# Binding a strand face ringed with charge on a DUF6292 protein

This site on a DUF6292 domain-containing protein from Amycolatopsis mixes two kinds of chemistry. Its strands expose aromatic and small hydrophobic side chains, while the surrounding loops carry acids and some arginines. A binder has to cover the greasy middle while compensating any charges it shields from water.

Target sequence: MESGFGEAVIRGLHRYVRSVINELGIRGDAFYAQLEPTAGAYIALDRRLPDHPDQDVALVWDERYGWSVALETNSSEDLVMVAYHGLEILPSPAAVAAFTREVWATENASRSSAAPAGIRENDVTLAERLTGYLRPVMVISPHEAAGPRGSRSPSA

Starting design, a two-helix minibinder of 85 residues: SEEEARLRRIINDIKQILRYLNERLNALENRMEERREEREEGDEEEEEEDEEDEHMYERLERLIEKPEEKLEAVEEELEEVERRQ

Computed backbone of the complex, before any changes:
């Protein structure tokens, strides 16, 4: 079965990565995303880890292993992963930012540097989640900004 | 063929990455130039900002090198496949 996924999925991935950049509070001067040969993304961070003051740092996403914090080497291609998010492939942008803060606070003492196993999602599910980031944002008029009605389930 | 279609998708993906990165490189270059035109000599904060921007510029240039090399390789592969049909 063919899927017409290419443009929608890569646009969704870019939108997701942009959302992560916004949550990190950085300018996003250098980032990219790709689908081929495997889906992935790269974000240059402008902070260095205290234990590695001579190495640039990147935040990297991979369809199999999710987000990780990596040290760059001078060869521009070699990344040394120092911490993985580890819990899921496509966490919320806020969760990615929180993960990043934890790495700087603990210098990855509480996070694994080994690639996580078994968190990969199948291609169809991942594509659907990524294209979900293209969903239009609801435009709320100032008059309708009274907030949600606060509906809750009455039962526990 | 499916092999040709796959190689064309890879080529298009790489070209999109390169357009992205070159646009960011140009934007960073423009920001640095605007700051230089407004700068007073000896302003230490602006000199540090220039150094940070120059470092990011070098990182962007490194990011571009690998996709450019890969693009050349994949385009050569596509030419070989097209020759064989």
């Amino acid at each position: 079965m063919e899927s017409g996924f290419g443009e929608a999925v890569i646009r969704g991935l870019h939108r997701y990565v942009r959302s992560v950049i916004n949550e990190l509070g950085i300018r996003g001067d250098a980032f990219y995303a790709q689908l081929e040969p495997t889906a992935g993304a790269y974000i240059a961070l402008d902070r260095r880890l205290p234990d590695h003051p001579d190495q640039d740092v990147a935040l990297v996403w991979d369809e199999r292993y999710g987000w990780s914090v990596a040290l760059e080497t001078n060869s521009s291609e070699d990344l040394v992963m120092v911490a993985y998010h580890g819990l899921e492939i496509l966490p919320s942008p806020a969760a990615v930012a929180a993960f990043t803060r934890e790495v700087w606070a603990t210098e990855n003492a509480s996070r694994s540097s080994a690639a996580p196993a078994g968190i990969r999602e199948n291609d169809v599910t991942l594509a659907e989640r990524l294209t979900g980031y293209l969903r239009p944002v609801m435009v709320i008029s100032p008059h309708e900004a009274a907030g949600p009605r606060g509906s809750r389930s009455p039962s526990a | 063929s499916e092999e040709e279609a796959r190689l064309r998708r890879i080529i298009n993906d790489i070209k999109q990455i390169l357009r992205y990165l070159n646009e960011r490189l140009n934007a960073l270059e423009n920001r640095m130039e605007e700051r230089r035109e407004e700068r007073e000599e000896g302003d230490e904060e602006e000199e540090e900002e220039d150094e940070e921007d120059e470092h990011m510029y070098e990182r962007l240039e490194r990011l571009i090198e690998k996709p450019e090399e890969k693009l050349e390789a994949v385009e050569e592969e596509l030419e070989e496949v097209e020759r064989r049909q």

All structures and outcomes here are computed, and none has been checked by experiment. Each candidate is made from the best design so far, the working design, and compared with it. Replacements always refer to binder residues.

## The strand face and the acidic pocket

The first candidate combines Ile17→Val and Glu77→Arg, and the pair is predicted to be harmless. In helix 1, Ile17 rests against target Tyr32 and Gln34, while the shorter valine keeps only Tyr32. Binder position 77 makes no lasting contact with either charge. With nothing gained, the starting sequence remains the working design.

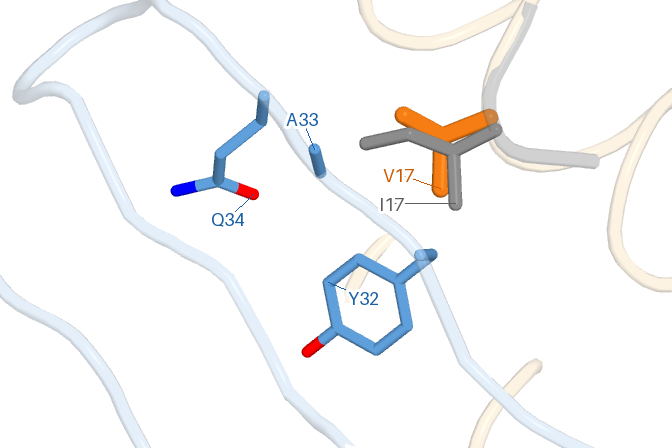
Ile17→Val near target Tyr32 and Gln34, with the old side chain gray, the new one orange and target residues blue. The close-ups each come from a single predicted structure, whose polar contacts are dashed; the discussion ignores those that don't recur across predictions.

Arg59→Leu with Lys70→Leu is predicted to impair binding severely, leaving no reliable docked structure. From helix 2, Arg59 lies against target Ala44, forms salt bridges with Asp56 and Glu72, and hydrogen-bonds to the backbone of Leu45 and Val57. Leucine can supply none of that polar chemistry. Lys70 only grazes the target, so Arg59 is the likelier cause.

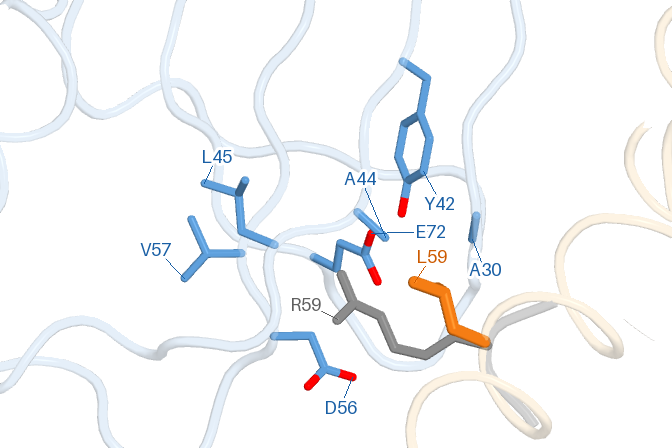
Arg59→Leu, overlaid on the earlier pose, among target Ala44, Asp56 and Glu72.

## The loops flanking the strands

With Arg24→Asn and Arg31→Gln, the modelled interaction gets much weaker, and the binder has no dependable placement. Both helix 1 arginines sit near positive target residues, Arg18 and Arg27 respectively, so removing them might look attractive. However, Arg24 also leans on target Asp29, and Arg31 forms a salt bridge with it. Losing those contacts may outweigh any relief from repulsion.

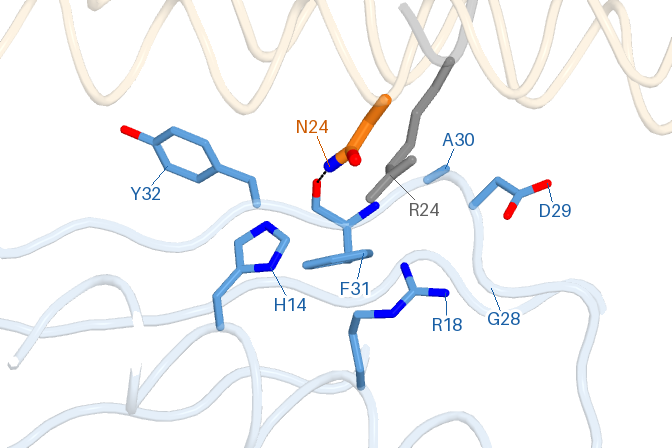
Arg24→Asn near target Arg18, Asp29 and Phe31.

Asp13→Asn plus Glu65→Trp gives a poorer predicted binder. Asp13, in helix 1, touches target Gln34 and hydrogen-bonds to the backbone of Leu35 and Glu36. Asparagine loses those bonds, perhaps because backbone NH groups prefer a charged acceptor. Trp65 finds no stable partner where glutamate had brushed target Ser76, and either change could contribute.

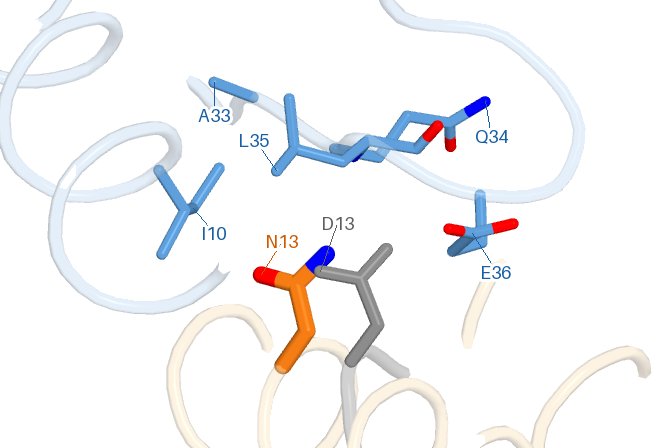
Asp13→Asn beside target Gln34, Leu35 and Glu36.

Pairing Arg31→Pro with Met56→Phe is predicted to destabilize the complex greatly, and no credible arrangement emerges. Proline removes the bridge to target Asp29 and tends to disrupt helices. Phenylalanine puts a rigid ring where flexible Met56, in helix 2, fits against target Asp29 and Ala44. Both are plausible liabilities.

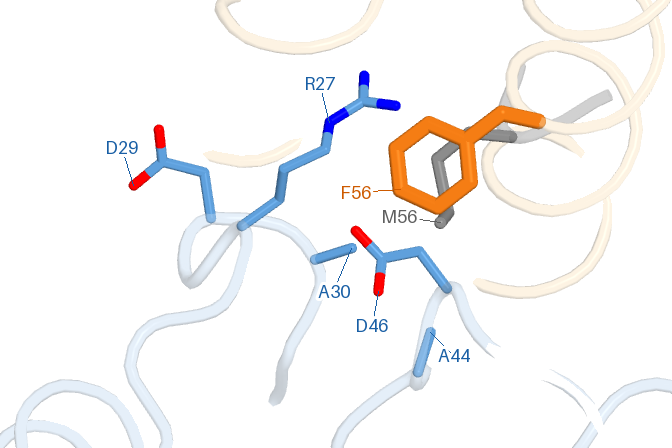
Met56→Phe near target Asp29, Ala44 and Asp46.

Arg9→His alone is predicted to be harmful. Arginine only skims target Glu36, whereas histidine contacts target Ser3 and Glu7 and hydrogen-bonds to the latter. Meanwhile, binder Ile10 loses its contact with Glu36, suggesting that the new interactions come with a less favorable seating of helix 1.

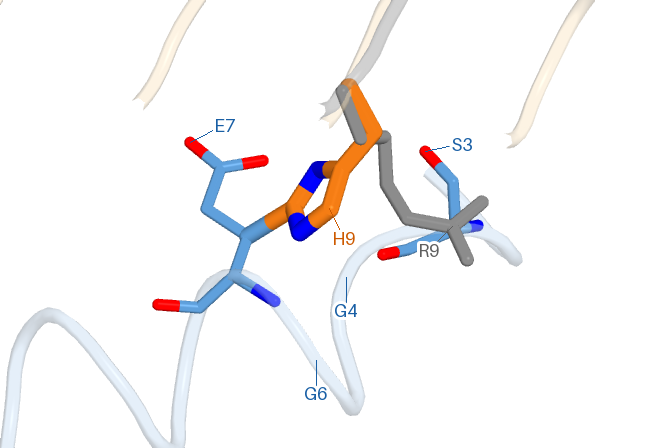
Arg9→His near target Ser3 and Glu7, with the old binder overlaid on the new pose.

Arg31→His together with His55→Gln makes a far poorer predicted binder, whose position on the target is unresolved. Histidine is shorter than arginine and mostly neutral, a weak substitute opposite target Asp29. His55, in helix 2, had hydrogen-bonded to target Arg48 and Asp56, and glutamine may not reproduce that geometry. Their separate costs are unknown.

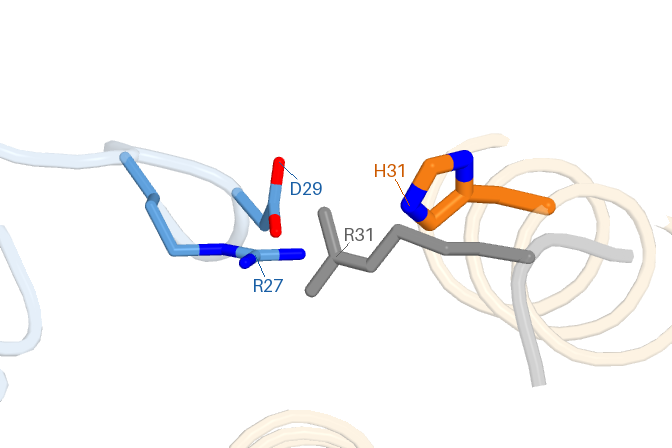
Arg31→His beside target Arg27 and Asp29.

## The acidic partners of both helices

The modelled interaction gets far weaker with Arg9→Lys and Arg59→Phe, to the point that docking is uncertain. Lysine preserves the charge at a position with little contact. Phenylalanine offers neither charge nor side-chain hydrogen bonds to the pocket around target Asp56 and Glu72, making it the stronger suspect.

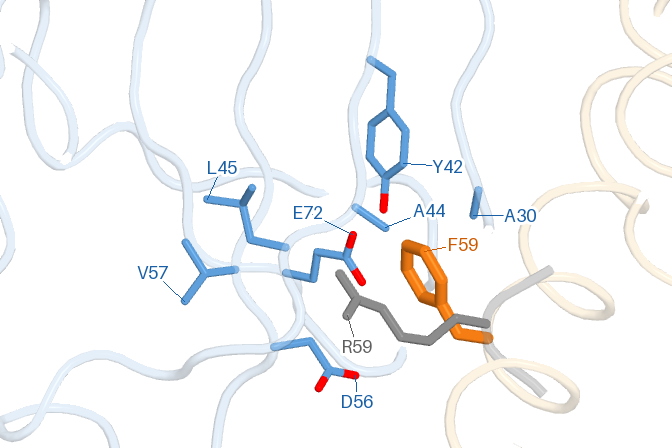
Arg59→Phe, overlaid on the earlier pose, among target Tyr42, Asp56 and Glu72.

Ile10→Arg is predicted to impair binding heavily, with no trustworthy complex. Ile10 sits against target Glu36, so a positive charge might seem a natural match. The original contact is a packing one, though, and a long, hydrated side chain may fit badly. The contacts alone do not explain so large a loss.

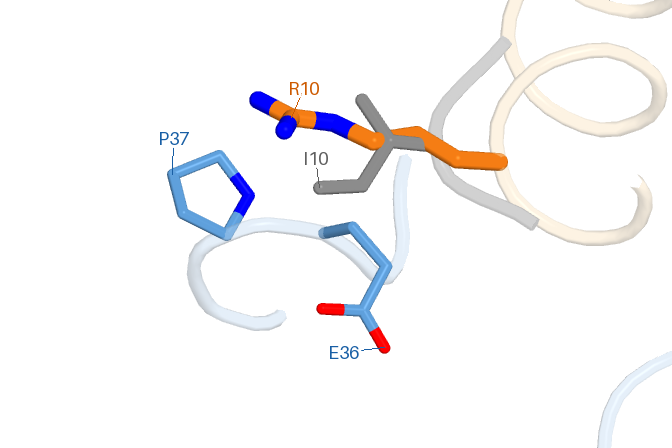
Ile10→Arg next to target Glu36 and Pro37.

On its own, Arg31→Leu is predicted to destabilize the complex. Leucine scarcely reaches target Arg27 and cannot form the bridge to Asp29, and binder Met56 also loses touch with Asp29. Because leucine suits helices, this points to the value of arginine's contacts, despite the like charge nearby.

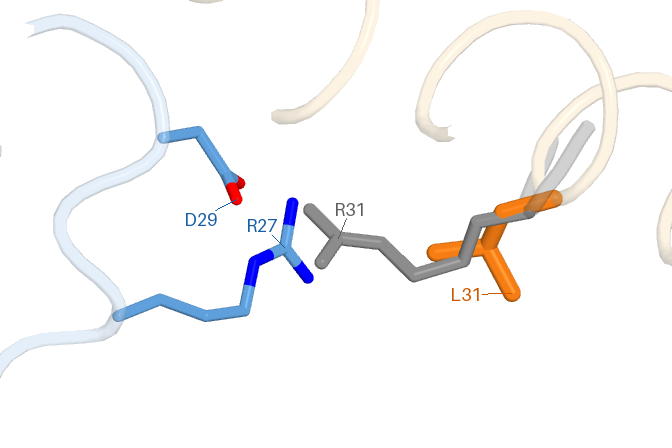
Arg31→Leu beside target Arg27 and Asp29.

Arg59→Pro with Lys66→His is predicted to be very harmful, yielding no convincing bound structure. Proline strips out the Arg59 network and probably distorts helix 2. Histidine is also unlikely to maintain Lys66's salt bridge with target Glu77.

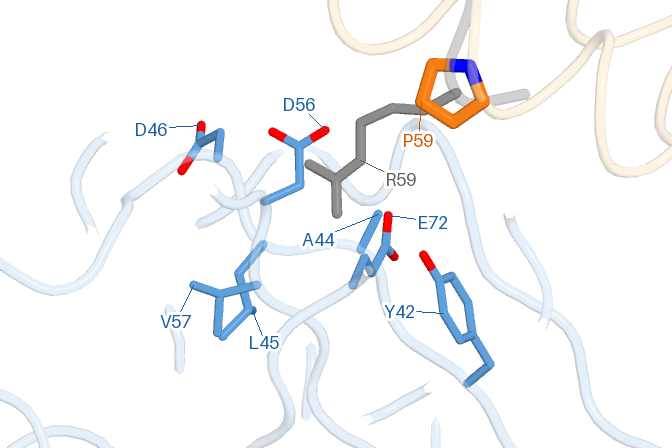
Arg59→Pro, overlaid on the earlier pose, near target Ala44, Asp56 and Glu72.

A lone Asp13→Lys produces a much poorer predicted binder that cannot be placed with confidence. Lysine cannot accept hydrogen bonds from the backbone of target Leu35 and Glu36. Together with the asparagine candidate, this suggests that the loop's backbone matters more here than Glu36's negative charge.

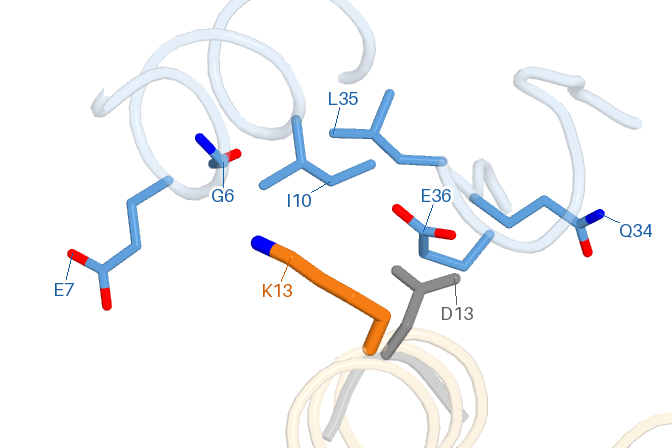
Asp13→Lys, overlaid on the earlier pose, near target Gln34, Leu35 and Glu36.

## Helix 2 along the strands

Pro67→Phe is predicted to improve binding greatly. Proline makes no persistent target contact, while phenylalanine settles against target Tyr32, which binder Ile17 and Leu21 already touch. The ring probably extends this hydrophobic cluster, and removing proline may also steady helix 2. Binder Ile10 loses contact with target Glu36, and binder Arg24 is no longer close to target Arg18. This candidate becomes the working design.

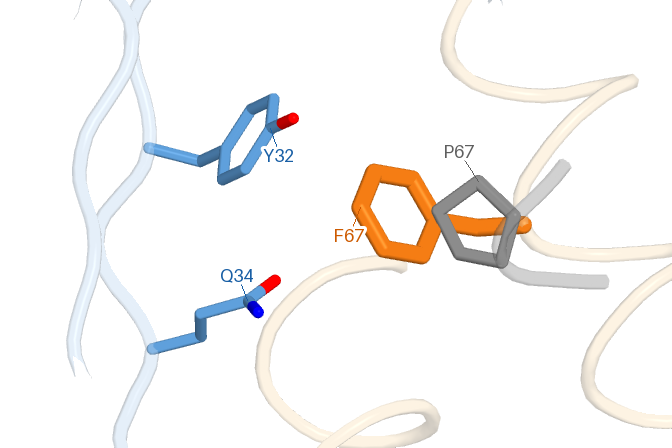
Pro67→Phe beside target Tyr32 and Gln34.

Met56→Phe combined with Phe67→Met makes the modelled interaction much weaker. Met67 still reaches target Tyr32, but without an aromatic face. Phe56 gives up target Ala44 and lies against the charged Arg27, Asp29 and Asp46, while binder Arg31 loses its salt bridge. New contacts from binder Arg59 to target Tyr42 and binder Arg62 to target Glu72 do not compensate. Either replacement could be responsible.

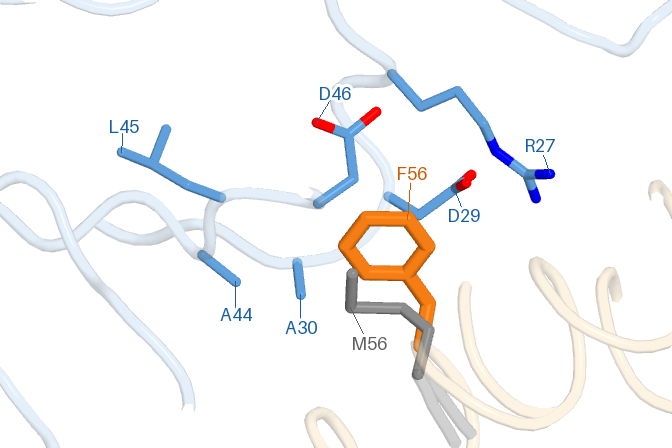
Met56→Phe among target Arg27, Asp29, Ala44 and Asp46.

Arg59→Pro, now by itself, is predicted to destabilize the complex severely, again without a reliable docking. Even with Phe67 present, the design does not tolerate it. Proline may harm the helix, but the leucine and phenylalanine candidates also point toward the lost polar network.

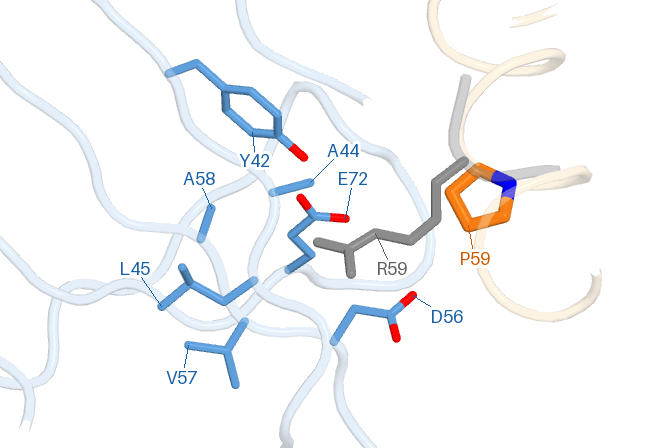
Arg59→Pro, overlaid on the earlier pose, near target Leu45, Asp56, Val57 and Glu72.

Leu63→Val is predicted to impair binding sharply. Leucine rests on target Tyr42, and valine touches both Tyr42 and Tyr32, so the contacts do not account for the drop. Valine's shorter, β-branched side chain may fill the space less well and is less favorable in a helix.

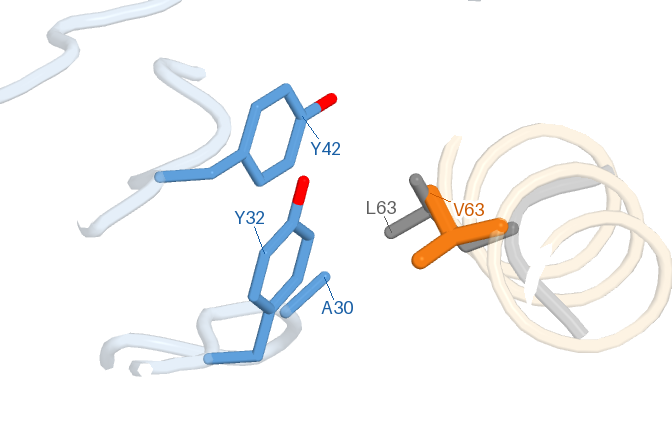
Leu63→Val near target Ala30, Tyr32 and Tyr42.

## The edges of the strand face

Arg24→Gln with Glu69→Arg is predicted to be helpful. In the working design, Arg24 only brushes target Gly28 and Asp29. Glutamine lies against target Ala30 and hydrogen-bonds to the backbone of Phe31, a reach the shorter asparagine may have lacked, although that candidate also lost Arg31. In helix 2, Glu69 had no steady partner, while Arg69 forms a salt bridge with target Glu77. Binder Arg9 also gains a bridge to target Glu36. Both replacements are carried forward, and the credit cannot be divided between them.

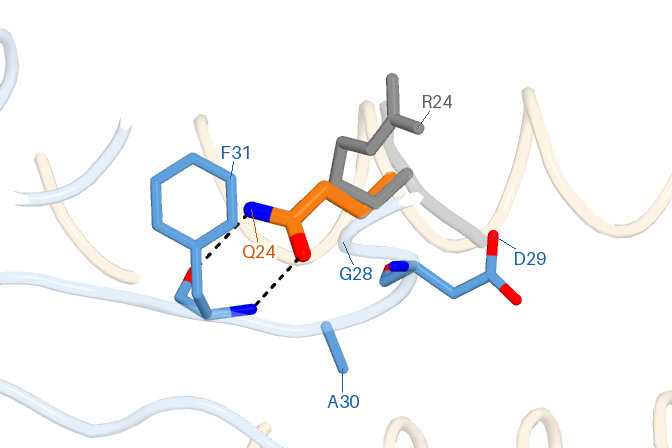
Arg24→Gln beside target Asp29, Ala30 and Phe31.

## What this target wants

The best design overall carries Arg24→Gln, Pro67→Phe and Glu69→Arg. It is a far better predicted binder than the starting design, and its interface is modelled with confidence.

Final sequence: SEEEARLRRIINDIKQILRYLNEQLNALENRMEERREEREEGDEEEEEEDEEDEHMYERLERLIEKFERKLEAVEEELEEVERRQ

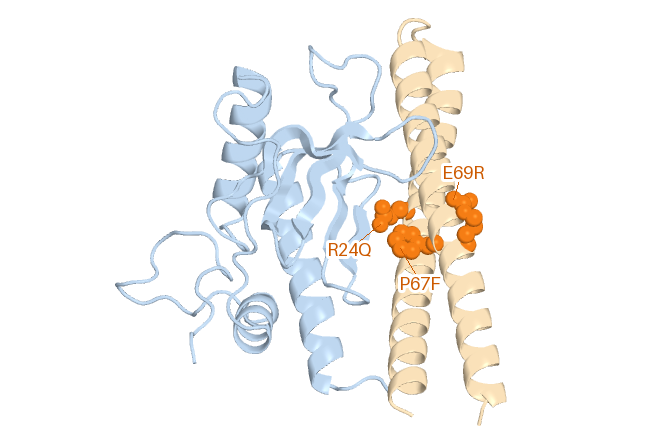
The final complex, with the target pale blue, the binder pale orange and side chains that differ from the start shown as orange spheres.

The predictions favor hydrophobic cover over the strands. Binder Phe67 joins Ile17 and Leu21 on target Tyr32, and Leu63 sits on target Tyr42. An aromatic ring suits position 67, position 63 prefers leucine to valine, and position 17 appears to tolerate valine. Binder positions 10 and 56 are best left as isoleucine and methionine, though the evidence for 56 comes only from paired replacements.

Around that center, the predictions favor precisely matched polar groups. These are binder Arg59 in the pocket of target Asp56 and Glu72, binder Asp13 against the backbone of target Leu35 and Glu36, and binder Arg31 opposite target Asp29. Binder Gln24 and Arg69 are favored as a pair, reaching the target's Phe31 backbone and Glu77. Binder Arg9 is preferred to histidine, and His55 is worth keeping on less direct evidence.

The models argue against proline in the contacting stretches of the helices, hydrophobic substitutes for the salt-bridging Arg31 and Arg59, and positive charges at positions 10 and 13 simply because target Glu36 is nearby.